Student: Which surface of the target does this nanobody cover? The target is a restriction endonuclease from unclassified Eubacteriales, possibly just one domain of it.
Target sequence: MDGREFERFCAMLLQKNGFTKVQLTQASGDQGVDILAEKGGVQYAIQCKCYSSDLGNTPVQEVNAGRMIYGRHVGVVMTNRYFTRGAKEAAAQTNVLLWDRDTMKDFMRNI
Starting nanobody sequence: QVQLQESGGGLVQPGGSLRLSCAASGTTLSSNLTGWYRQAPGKERELVASIYSPDLTSYAESVEGRFTISRDNVKNTLYLQMNSLKPEDTAMYYCRDIYTDSWGQGTQVTVSS

Structure prediction before any mutation:
């Protein structure tokens, strides 16, 4: 599974879960943001990570910076893994949501 | 052109087991999001199980713990192992390649005493 395939999978899951204006950014991971999306008037900047161990705080910091550059309300890290305590603490101090494997399984119920 | 062929349905008693197969051509199932759906008479088609990777599968609440979705990359075939079958599992079962929105013709599962 490569990272671009995972990004397309995440984008499709978002579309099936009521997100609109779902757009993949450039393949090189533009400013730590892989997907732009909207739901309920909220604008999201989303980073997708696969094939890692549990994710630390670095993706949280990256997507928070990227969401500010893209002018979005909320950053998100989506993963097929789980998050460390450090990642959760970093997200709690920012406008970043953490969507782990369990969240992804819930999204898959609507496809 | 994508083609999906289901097999393995039949008549089974409550508590019994069946294994459904979906042979695919024109697509590589190992690189696609695929799943099993079912439709009982008079009801809407519903998602039963889906698979993205061996580590990322999802199940309808009504079948979780009883059904297992899997994929054989060598045979390019999707499977649904159905255990502890109940009368409410009676339906036409369809496999789907979700990315291409391609469907098979269906295989009937009937659970009856």
């Amino acid at each position: 599974m490569d990272g671009r395939e995972f990004e397309r999978f995440c984008a499709m899951l978002l579309q099936k879960n009521g997100f609109t204006k779902v757009q993949l950014t450039q393949a090189s991971g533009d400013q730590g943001v892989d997907i732009l999306a909207e739901k309920g008037g909220v604008q999201y900047a989303i980073q997708c990570k696969c094939y890692s161990s549990d994710l630390g705080n670095t993706p949280v910091q990256e997507v928070n910076a990227g969401r500010m550059i893209y002018g979005r309300h909320v950053g998100v890290v989506m993963t097929n893994r789980y998050f460390t305590r450090g990642a959760k603490e970093a997200a709690a101090q920012t406008n970043v949501l953490l969507w782990d494997r369990d969240t992804m399984k819930d999204f898959m119920r609507n496809i | 052109q994508v083609q999906l062929q289901e097999s393995g349905g039949g008549l089974v008693q409550p508590g019994g087991s069946l294994r459904l197969s979906c042979a695919a051509s024109g697509t590589t199932l190992s690189s696609n999001l695929t799943g099993w759906y079912r439709q009982a008479p008079g009801k809407e088609r519903e998602l039963v199980a889906s698979i993205y990777s061996p580590d990322l599968t999802s199940y309808a609440e009504s079948v979780e713990g009883r059904f297992t979705i899997s994929r054989d990359n060598v045979k390019n075939t999707l499977y649904l192992q159905m255990n502890s079958l109940k009368p409410e599992d009676t339906a036409m079962y369809y496999c789907r390649d979700i990315y291409t929105d391609s469907w098979g013709q269906g295989t009937q599962v009937t659970v009856s005493s």

Tutor: Mostly a helical, greasy one. The target's Phe6, Phe9, Met12, Met104 and Met108 sit on helices, with Met1, Asn80 and Ile111 on loops beside them. Around that patch lie positive charges: Lys16, Arg101, Lys105 and Arg109. The nanobody brings Leu33 from CDR1, Tyr52, Leu56 and Ser58 from CDR2, and Ile98 and Tyr99 from CDR3. Framework residues Tyr37 and Leu47 reach Ile111. Numbers simply run along each chain. Structures and outcomes here are all computed; nothing has been measured, so read every binding effect as a model's prediction.

Student: The first round has two mutations: phenylalanine in place of Leu33 and threonine in place of Tyr52. What did the old residues do?

Tutor: Leu33 packs against the target's Phe9, Met12 and Ile111; Tyr52 covers Met1, Phe6 and Phe9. With both mutations, the design ranks far lower, and the template stays as it is. The model no longer places the nanobody with confidence, so there are no new contacts to read. One likely factor is that threonine is too small to replace tyrosine's ring, but the pair can't be untangled.

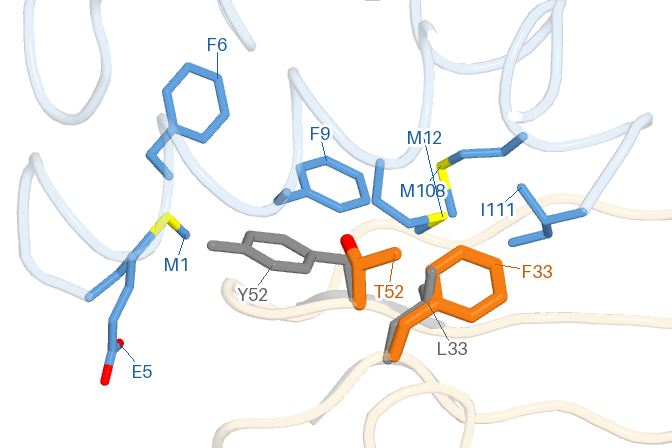
Phenylalanine in place of Leu33 and threonine in place of Tyr52, laid onto the earlier pose near the target's Phe6, Phe9, Met12 and Ile111; old side chains are gray, new ones orange and target residues blue. Each close-up shows one of several predicted models, with close polar atoms joined by dashes; the text goes by what most predictions agree on, which may be fewer bonds.

Student: Next, lysine in place of Tyr52 together with lysine in place of Ser58?

Tutor: Tyr52 has the contacts just described. Ser58, also in CDR2, uses its side chain to hydrogen-bond the backbone of the target's Lys105, and it touches Met108. The double mutant is predicted to destabilize the complex severely, so the template is kept. Again no trustworthy pose emerges. Two added positive charges probably suit a surface already rich in lysine and arginine badly.

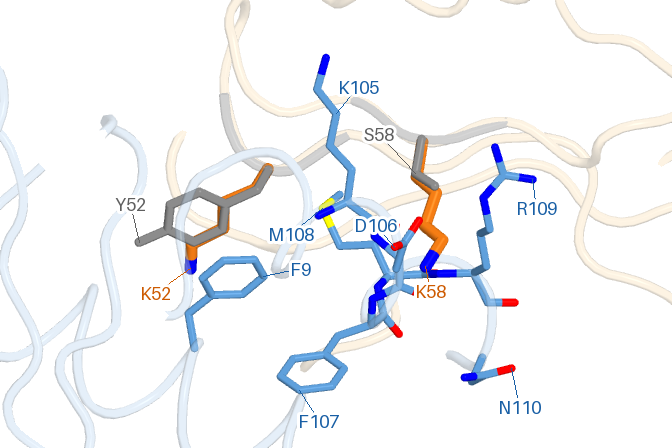
Lysine in place of Tyr52 and of Ser58, laid onto the earlier pose near the target's Phe9, Lys105, Met108 and Arg109.

Student: What about a single mutation in CDR3, glutamate in place of Tyr99?

Tutor: Tyr99 packs against the target's Met12. Predicted affinity is essentially unchanged, and the template stays. Glu99 has only a marginal contact with Met12, which suggests that the tyrosine's contact was contributing little.

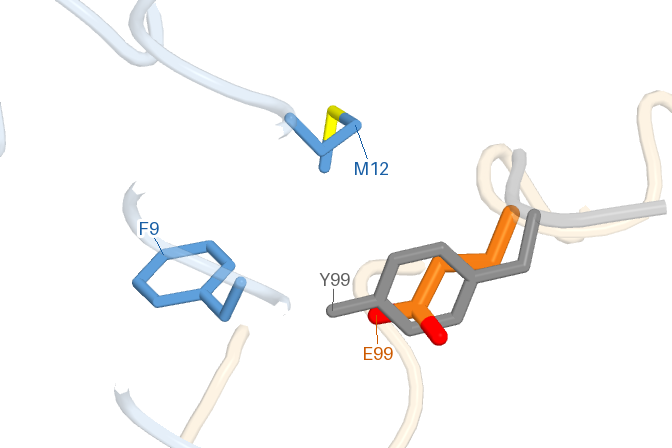
Glutamate in place of Tyr99, near the target's Phe9 and Met12.

Student: Then phenylalanine in place of Leu33 returns, now with glutamine in place of Leu56.

Tutor: Leu33 is on Phe9, Met12 and Ile111, while Leu56 in CDR2 nestles among the target's Phe9, Met104, Lys105 and Met108. Predicted binding is far weaker, and the template survives unchanged. The model can't settle on an interface. Polar glutamine is likely a poor match for the greasy surroundings of position 56, though Phe33 may share the blame.

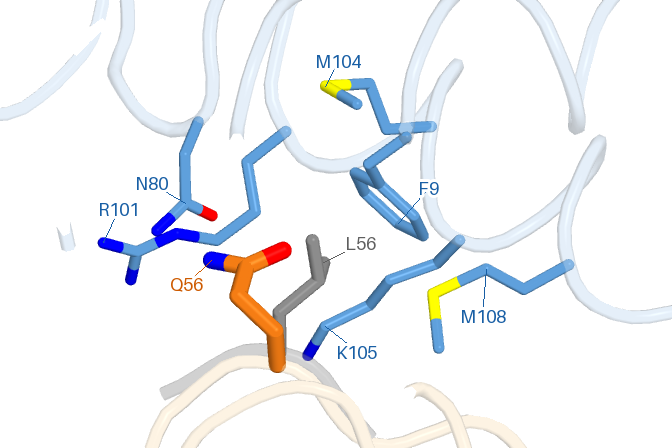
Glutamine in place of Leu56, laid onto the earlier pose near the target's Phe9, Met104, Lys105 and Met108.

Student: Could leucine in place of Tyr52 work, alongside phenylalanine in place of Tyr99?

Tutor: Tyr52 rests on the target's Met1, Phe6 and Phe9, and Tyr99 on Met12. This pair ranks far lower, so neither mutation is carried forward. No reliable pose comes back. Leucine is greasy but has no aromatic ring, which may matter beside Phe6 and Phe9; the round doesn't isolate it.

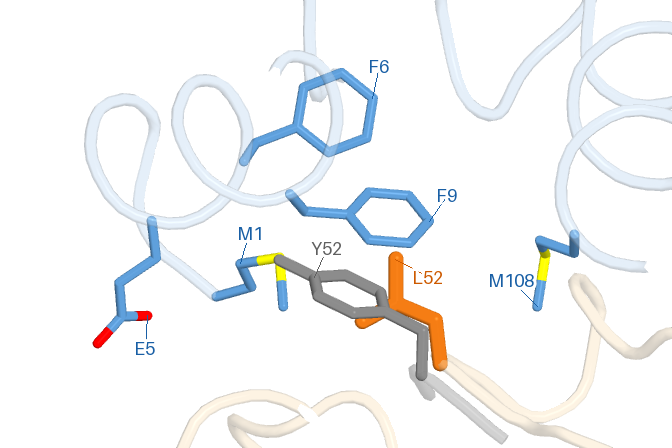
Leucine in place of Tyr52, near the target's Met1, Phe6 and Phe9.

Student: Now valine in place of Ser58, alone.

Tutor: Ser58 has that side-chain hydrogen bond to the backbone of Lys105 and its contact with Met108. The modelled interaction gets stronger, and Val58 joins the template. It packs against the target's Lys105, Met108 and Arg109. Some contacts elsewhere disappear: Leu33 with Ile111, Tyr52 with Phe6, and Leu56 with Lys105. Presumably the greasier side chain gains more against Met108 than the lost hydrogen bond was worth.

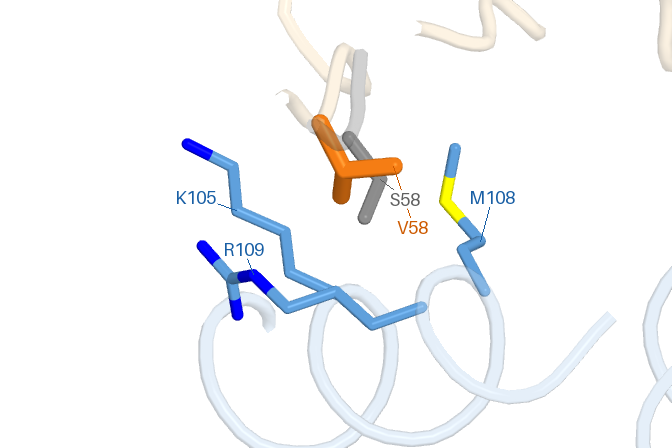
Valine in place of Ser58, near the target's Lys105, Met108 and Arg109.

Student: With Val58 in place, what of histidine in place of Ser31 plus phenylalanine in place of Val58?

Tutor: Ser31, in CDR1, only grazes the target's Glu5, whereas Val58 lies on Lys105, Met108 and Arg109. The double mutant is predicted to destabilize the complex strongly, and Val58 is retained. The interface can't be modelled confidently. Phenylalanine may be too bulky for position 58, but His31 came along with it.

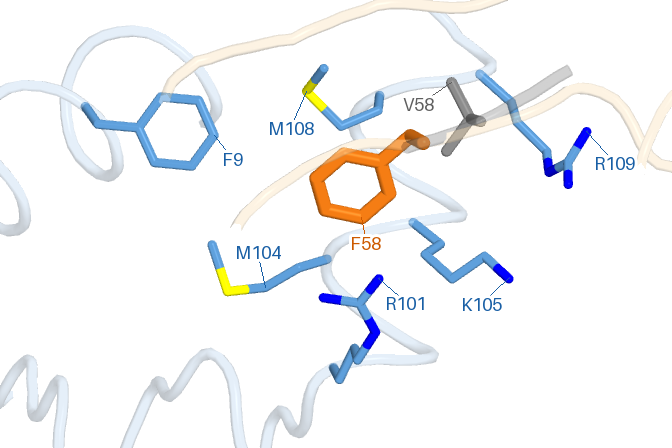
Phenylalanine in place of Val58, near the target's Lys105, Met108 and Arg109.

Student: And phenylalanine in place of Tyr52, by itself?

Tutor: In the current template, Tyr52 packs against the target's Met1 and Phe9. The mutant ranks level with it, so Tyr52 stays for now. Phe52 touches Met1, Phe6 and Phe9; Ser31 gains contact with Glu5, and Asp55 a hydrogen bond with Asn80. Those extras bring no predicted gain. The ring seems to matter more than the hydroxyl.

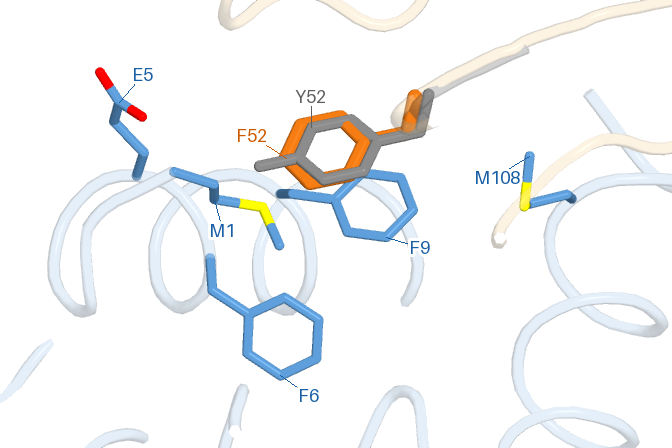
Phenylalanine in place of Tyr52, near the target's Met1, Phe6 and Phe9.

Student: Threonine in place of Ser50 looks small. What happens?

Tutor: Ser50, at the start of CDR2, makes only slight contact with the target's Met108. Yet predicted affinity is far lower, and the template keeps Ser50. Thr50 does reach Ile111, Leu33 regains Ile111, and Leu56 regains Lys105. However, Asp55 loses its salt bridge with the target's Arg101, and Leu56 lets go of Asn80. Losing that charge pairing is a plausible reason for the drop.

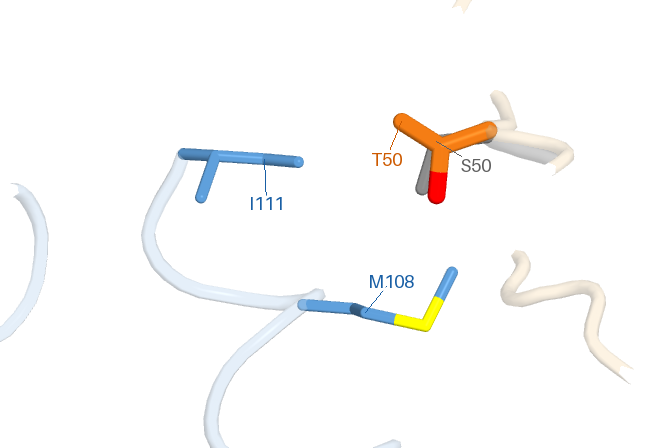
Threonine in place of Ser50, near the target's Met108 and Ile111.

Student: Suppose phenylalanine replaces Ser50 while glutamine replaces Leu56?

Tutor: Ser50 barely meets Met108; Leu56 now packs against the target's Phe9, Asn80, Met104 and Met108. The pair ranks far lower, leaving the template alone. No dependable pose results. Phenylalanine is much larger than serine and could crowd the interface, but Gln56 is an equally possible culprit.

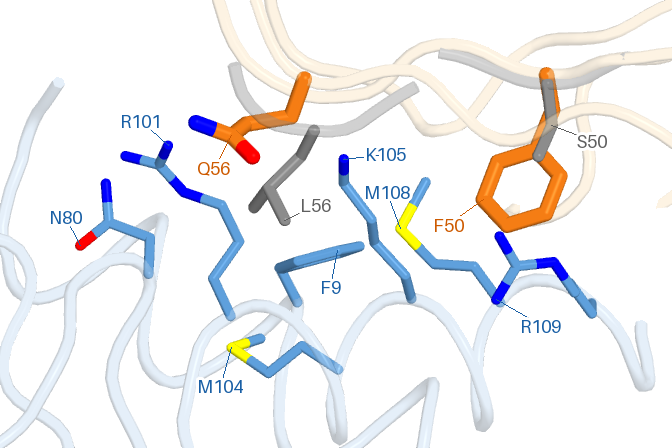
Phenylalanine in place of Ser50 and glutamine in place of Leu56, laid onto the earlier pose near the target's Phe9, Asn80, Met104 and Met108.

Student: Next come proline in place of Leu56 and methionine in place of Val58.

Tutor: Leu56 has those same four neighbors, and Val58 covers Lys105, Met108 and Arg109. Predicted binding is much weaker, and both template residues remain. The model again gives no pose worth interpreting. Proline's smaller, rigid ring may fill the site poorly, but Met58's share is unknown.

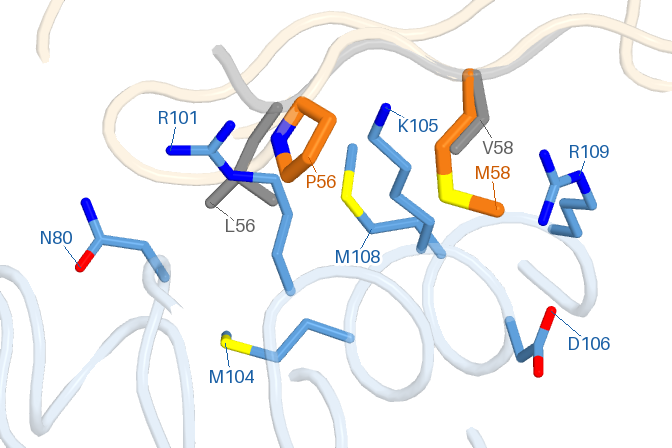
Proline in place of Leu56 and methionine in place of Val58, laid onto the earlier pose near the target's Asn80, Met104, Lys105 and Met108.

Student: Valine in place of Tyr52, with nothing else changed?

Tutor: Tyr52 sits on the target's Met1 and Phe9. The modelled interaction gets far weaker, so Tyr52 is kept. The nanobody is now placed differently, with Val52 against the target's Val42. Valine is smaller and lacks a ring, so it probably can't anchor the original placement.

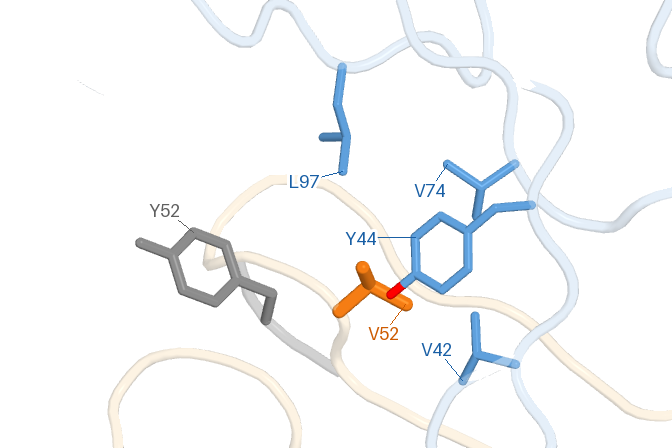
Valine in place of Tyr52, with the old binder laid onto the new pose, near the target's Val42, Tyr44, Val74 and Leu97.

Student: How about tyrosine in place of Leu56, with serine back in place of Val58?

Tutor: Leu56 packs against Phe9, Asn80, Met104 and Met108, and Val58 against Lys105, Met108 and Arg109. Together the mutations rank far lower, and the template holds. There is no confident placement to examine. Restoring Ser58 should cost something by itself, but the size of this fall hints that the bulkier, more polar Tyr56 hurts too.

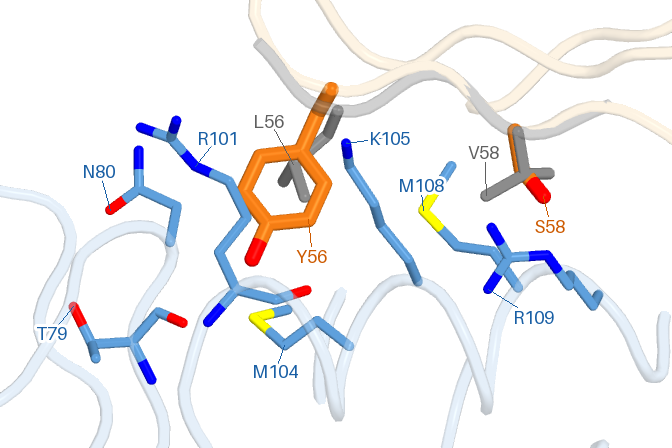
Tyrosine in place of Leu56 and serine in place of Val58, laid onto the earlier pose near the target's Asn80, Met104, Lys105 and Met108.

Student: What does alanine in place of Leu33 do on its own?

Tutor: Leu33 contacts the target's Phe9 and Met12. The mutation is predicted to destabilize the complex markedly, so Leu33 remains. Ala33 keeps Phe9 but loses Met12. Elsewhere, Asp55 no longer packs against Arg101, nor Leu56 against Asn80. Alanine is probably just too short to fill the space.

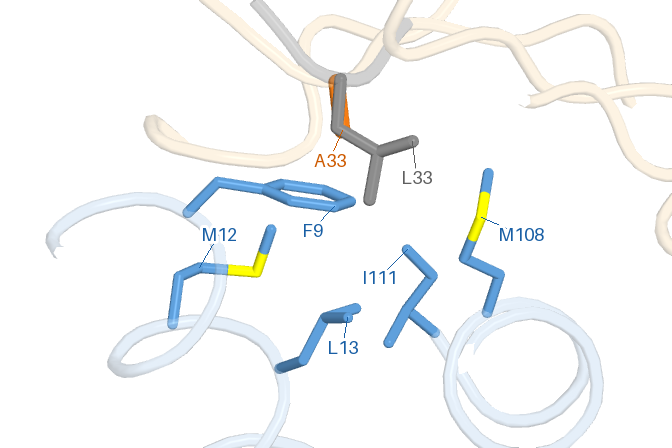
Alanine in place of Leu33, near the target's Phe9, Met12 and Ile111.

Student: Phenylalanine in place of Tyr52 comes back, joined by isoleucine in place of Thr57.

Tutor: Tyr52 touches Met1 and Phe9; Thr57, also in CDR2, only skims the target's Lys105 and Met108. The pair ranks higher, and both mutations enter the template. Phe52 keeps Met1 and Phe9, and Ile57 skims the same two residues as before. The contacts don't explain the gain. Since Phe52 alone made no difference, Ile57 seems to help, at least in this combination.

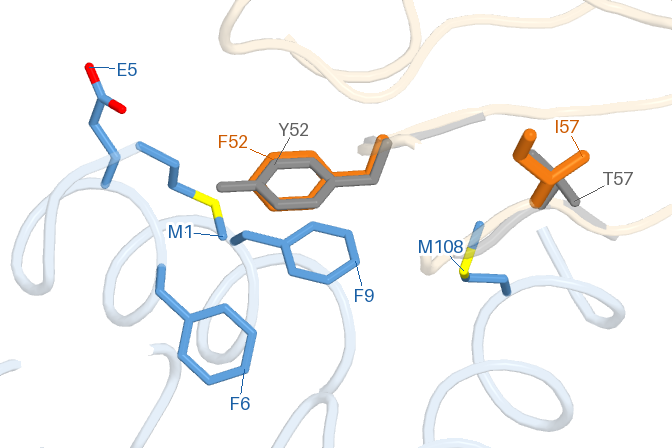
Phenylalanine in place of Tyr52 and isoleucine in place of Thr57, near the target's Met1, Phe6, Phe9 and Met108.

Student: And valine in place of Ile98 with threonine in place of Tyr99?

Tutor: Both are in CDR3. Ile98 packs against the target's Met12 and Ile111, Tyr99 against Phe9 and Met12. Predicted binding is stronger, and both mutations are adopted. Val98 keeps both of its neighbors, while Thr99 retains only a faint touch on Met12. The contacts show no clear source for the gain, and the two mutations can't be credited separately.

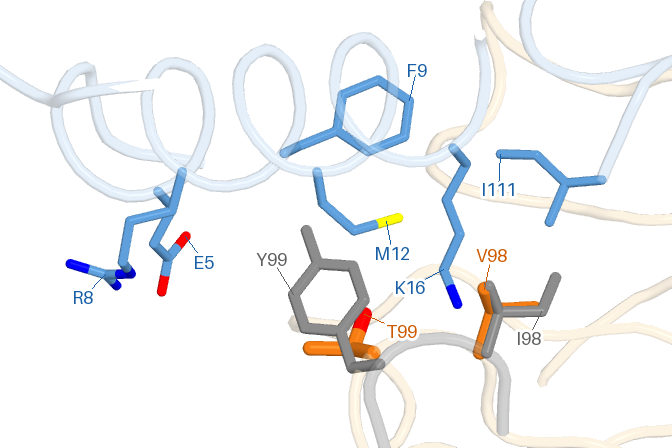
Valine in place of Ile98 and threonine in place of Tyr99, near the target's Phe9, Met12 and Ile111.

Student: So where does the template end up?

Tutor: This last template is the best design overall. It carries Phe52, Ile57, Val58, Val98 and Thr99, and is predicted to bind far more strongly than the start.
Final nanobody sequence: QVQLQESGGGLVQPGGSLRLSCAASGTTLSSNLTGWYRQAPGKERELVASIFSPDLIVYAESVEGRFTISRDNVKNTLYLQMNSLKPEDTAMYYCRDVTTDSWGQGTQVTVSS

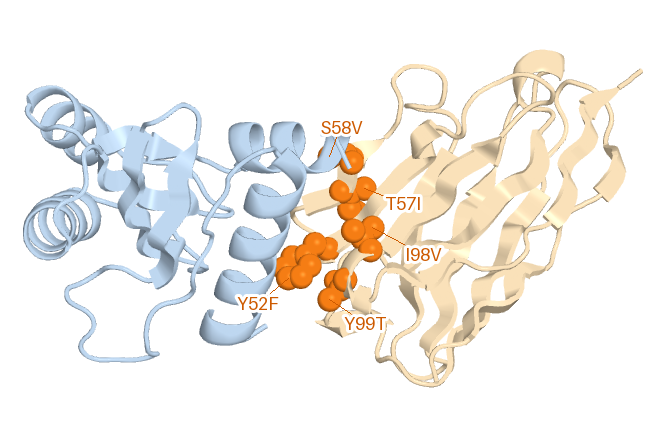
The whole final complex, with the target in pale blue, the nanobody in pale orange and the side chains that differ from the start as orange spheres.

Student: What, then, does this target want from a binder?

Tutor: The predictions favor greasy side chains of the right size over the target's Phe9, Met12 and Met108. At position 33, keep leucine: alanine alone fares far worse, and phenylalanine fails in both pairs that include it. Position 52 wants an aromatic ring. Tyrosine and phenylalanine rank alike, valine alone shifts the pose, and threonine, lysine and leucine fail in pairs.

Leucine is the safest choice at 56; glutamine, proline and tyrosine all do badly, though never tested alone. At 58, valine beats serine directly, while lysine, phenylalanine and methionine appear only in failing pairs. Keep Ser50 small, since even threonine is costly.

Asp55 was never varied, but its salt bridge with the target's Arg101 looks worth preserving. In CDR3, valine at 98 holds Met12 and Ile111, while 99 seems tolerant, as glutamate there changes little. Isoleucine at 57 is promising but unproven by itself.

Avoid shrinking the central greasy residues or putting polar ones in their place. Be wary, too, of adding positive charge near Lys105 and Arg109, although the one test of that changed two positions at once.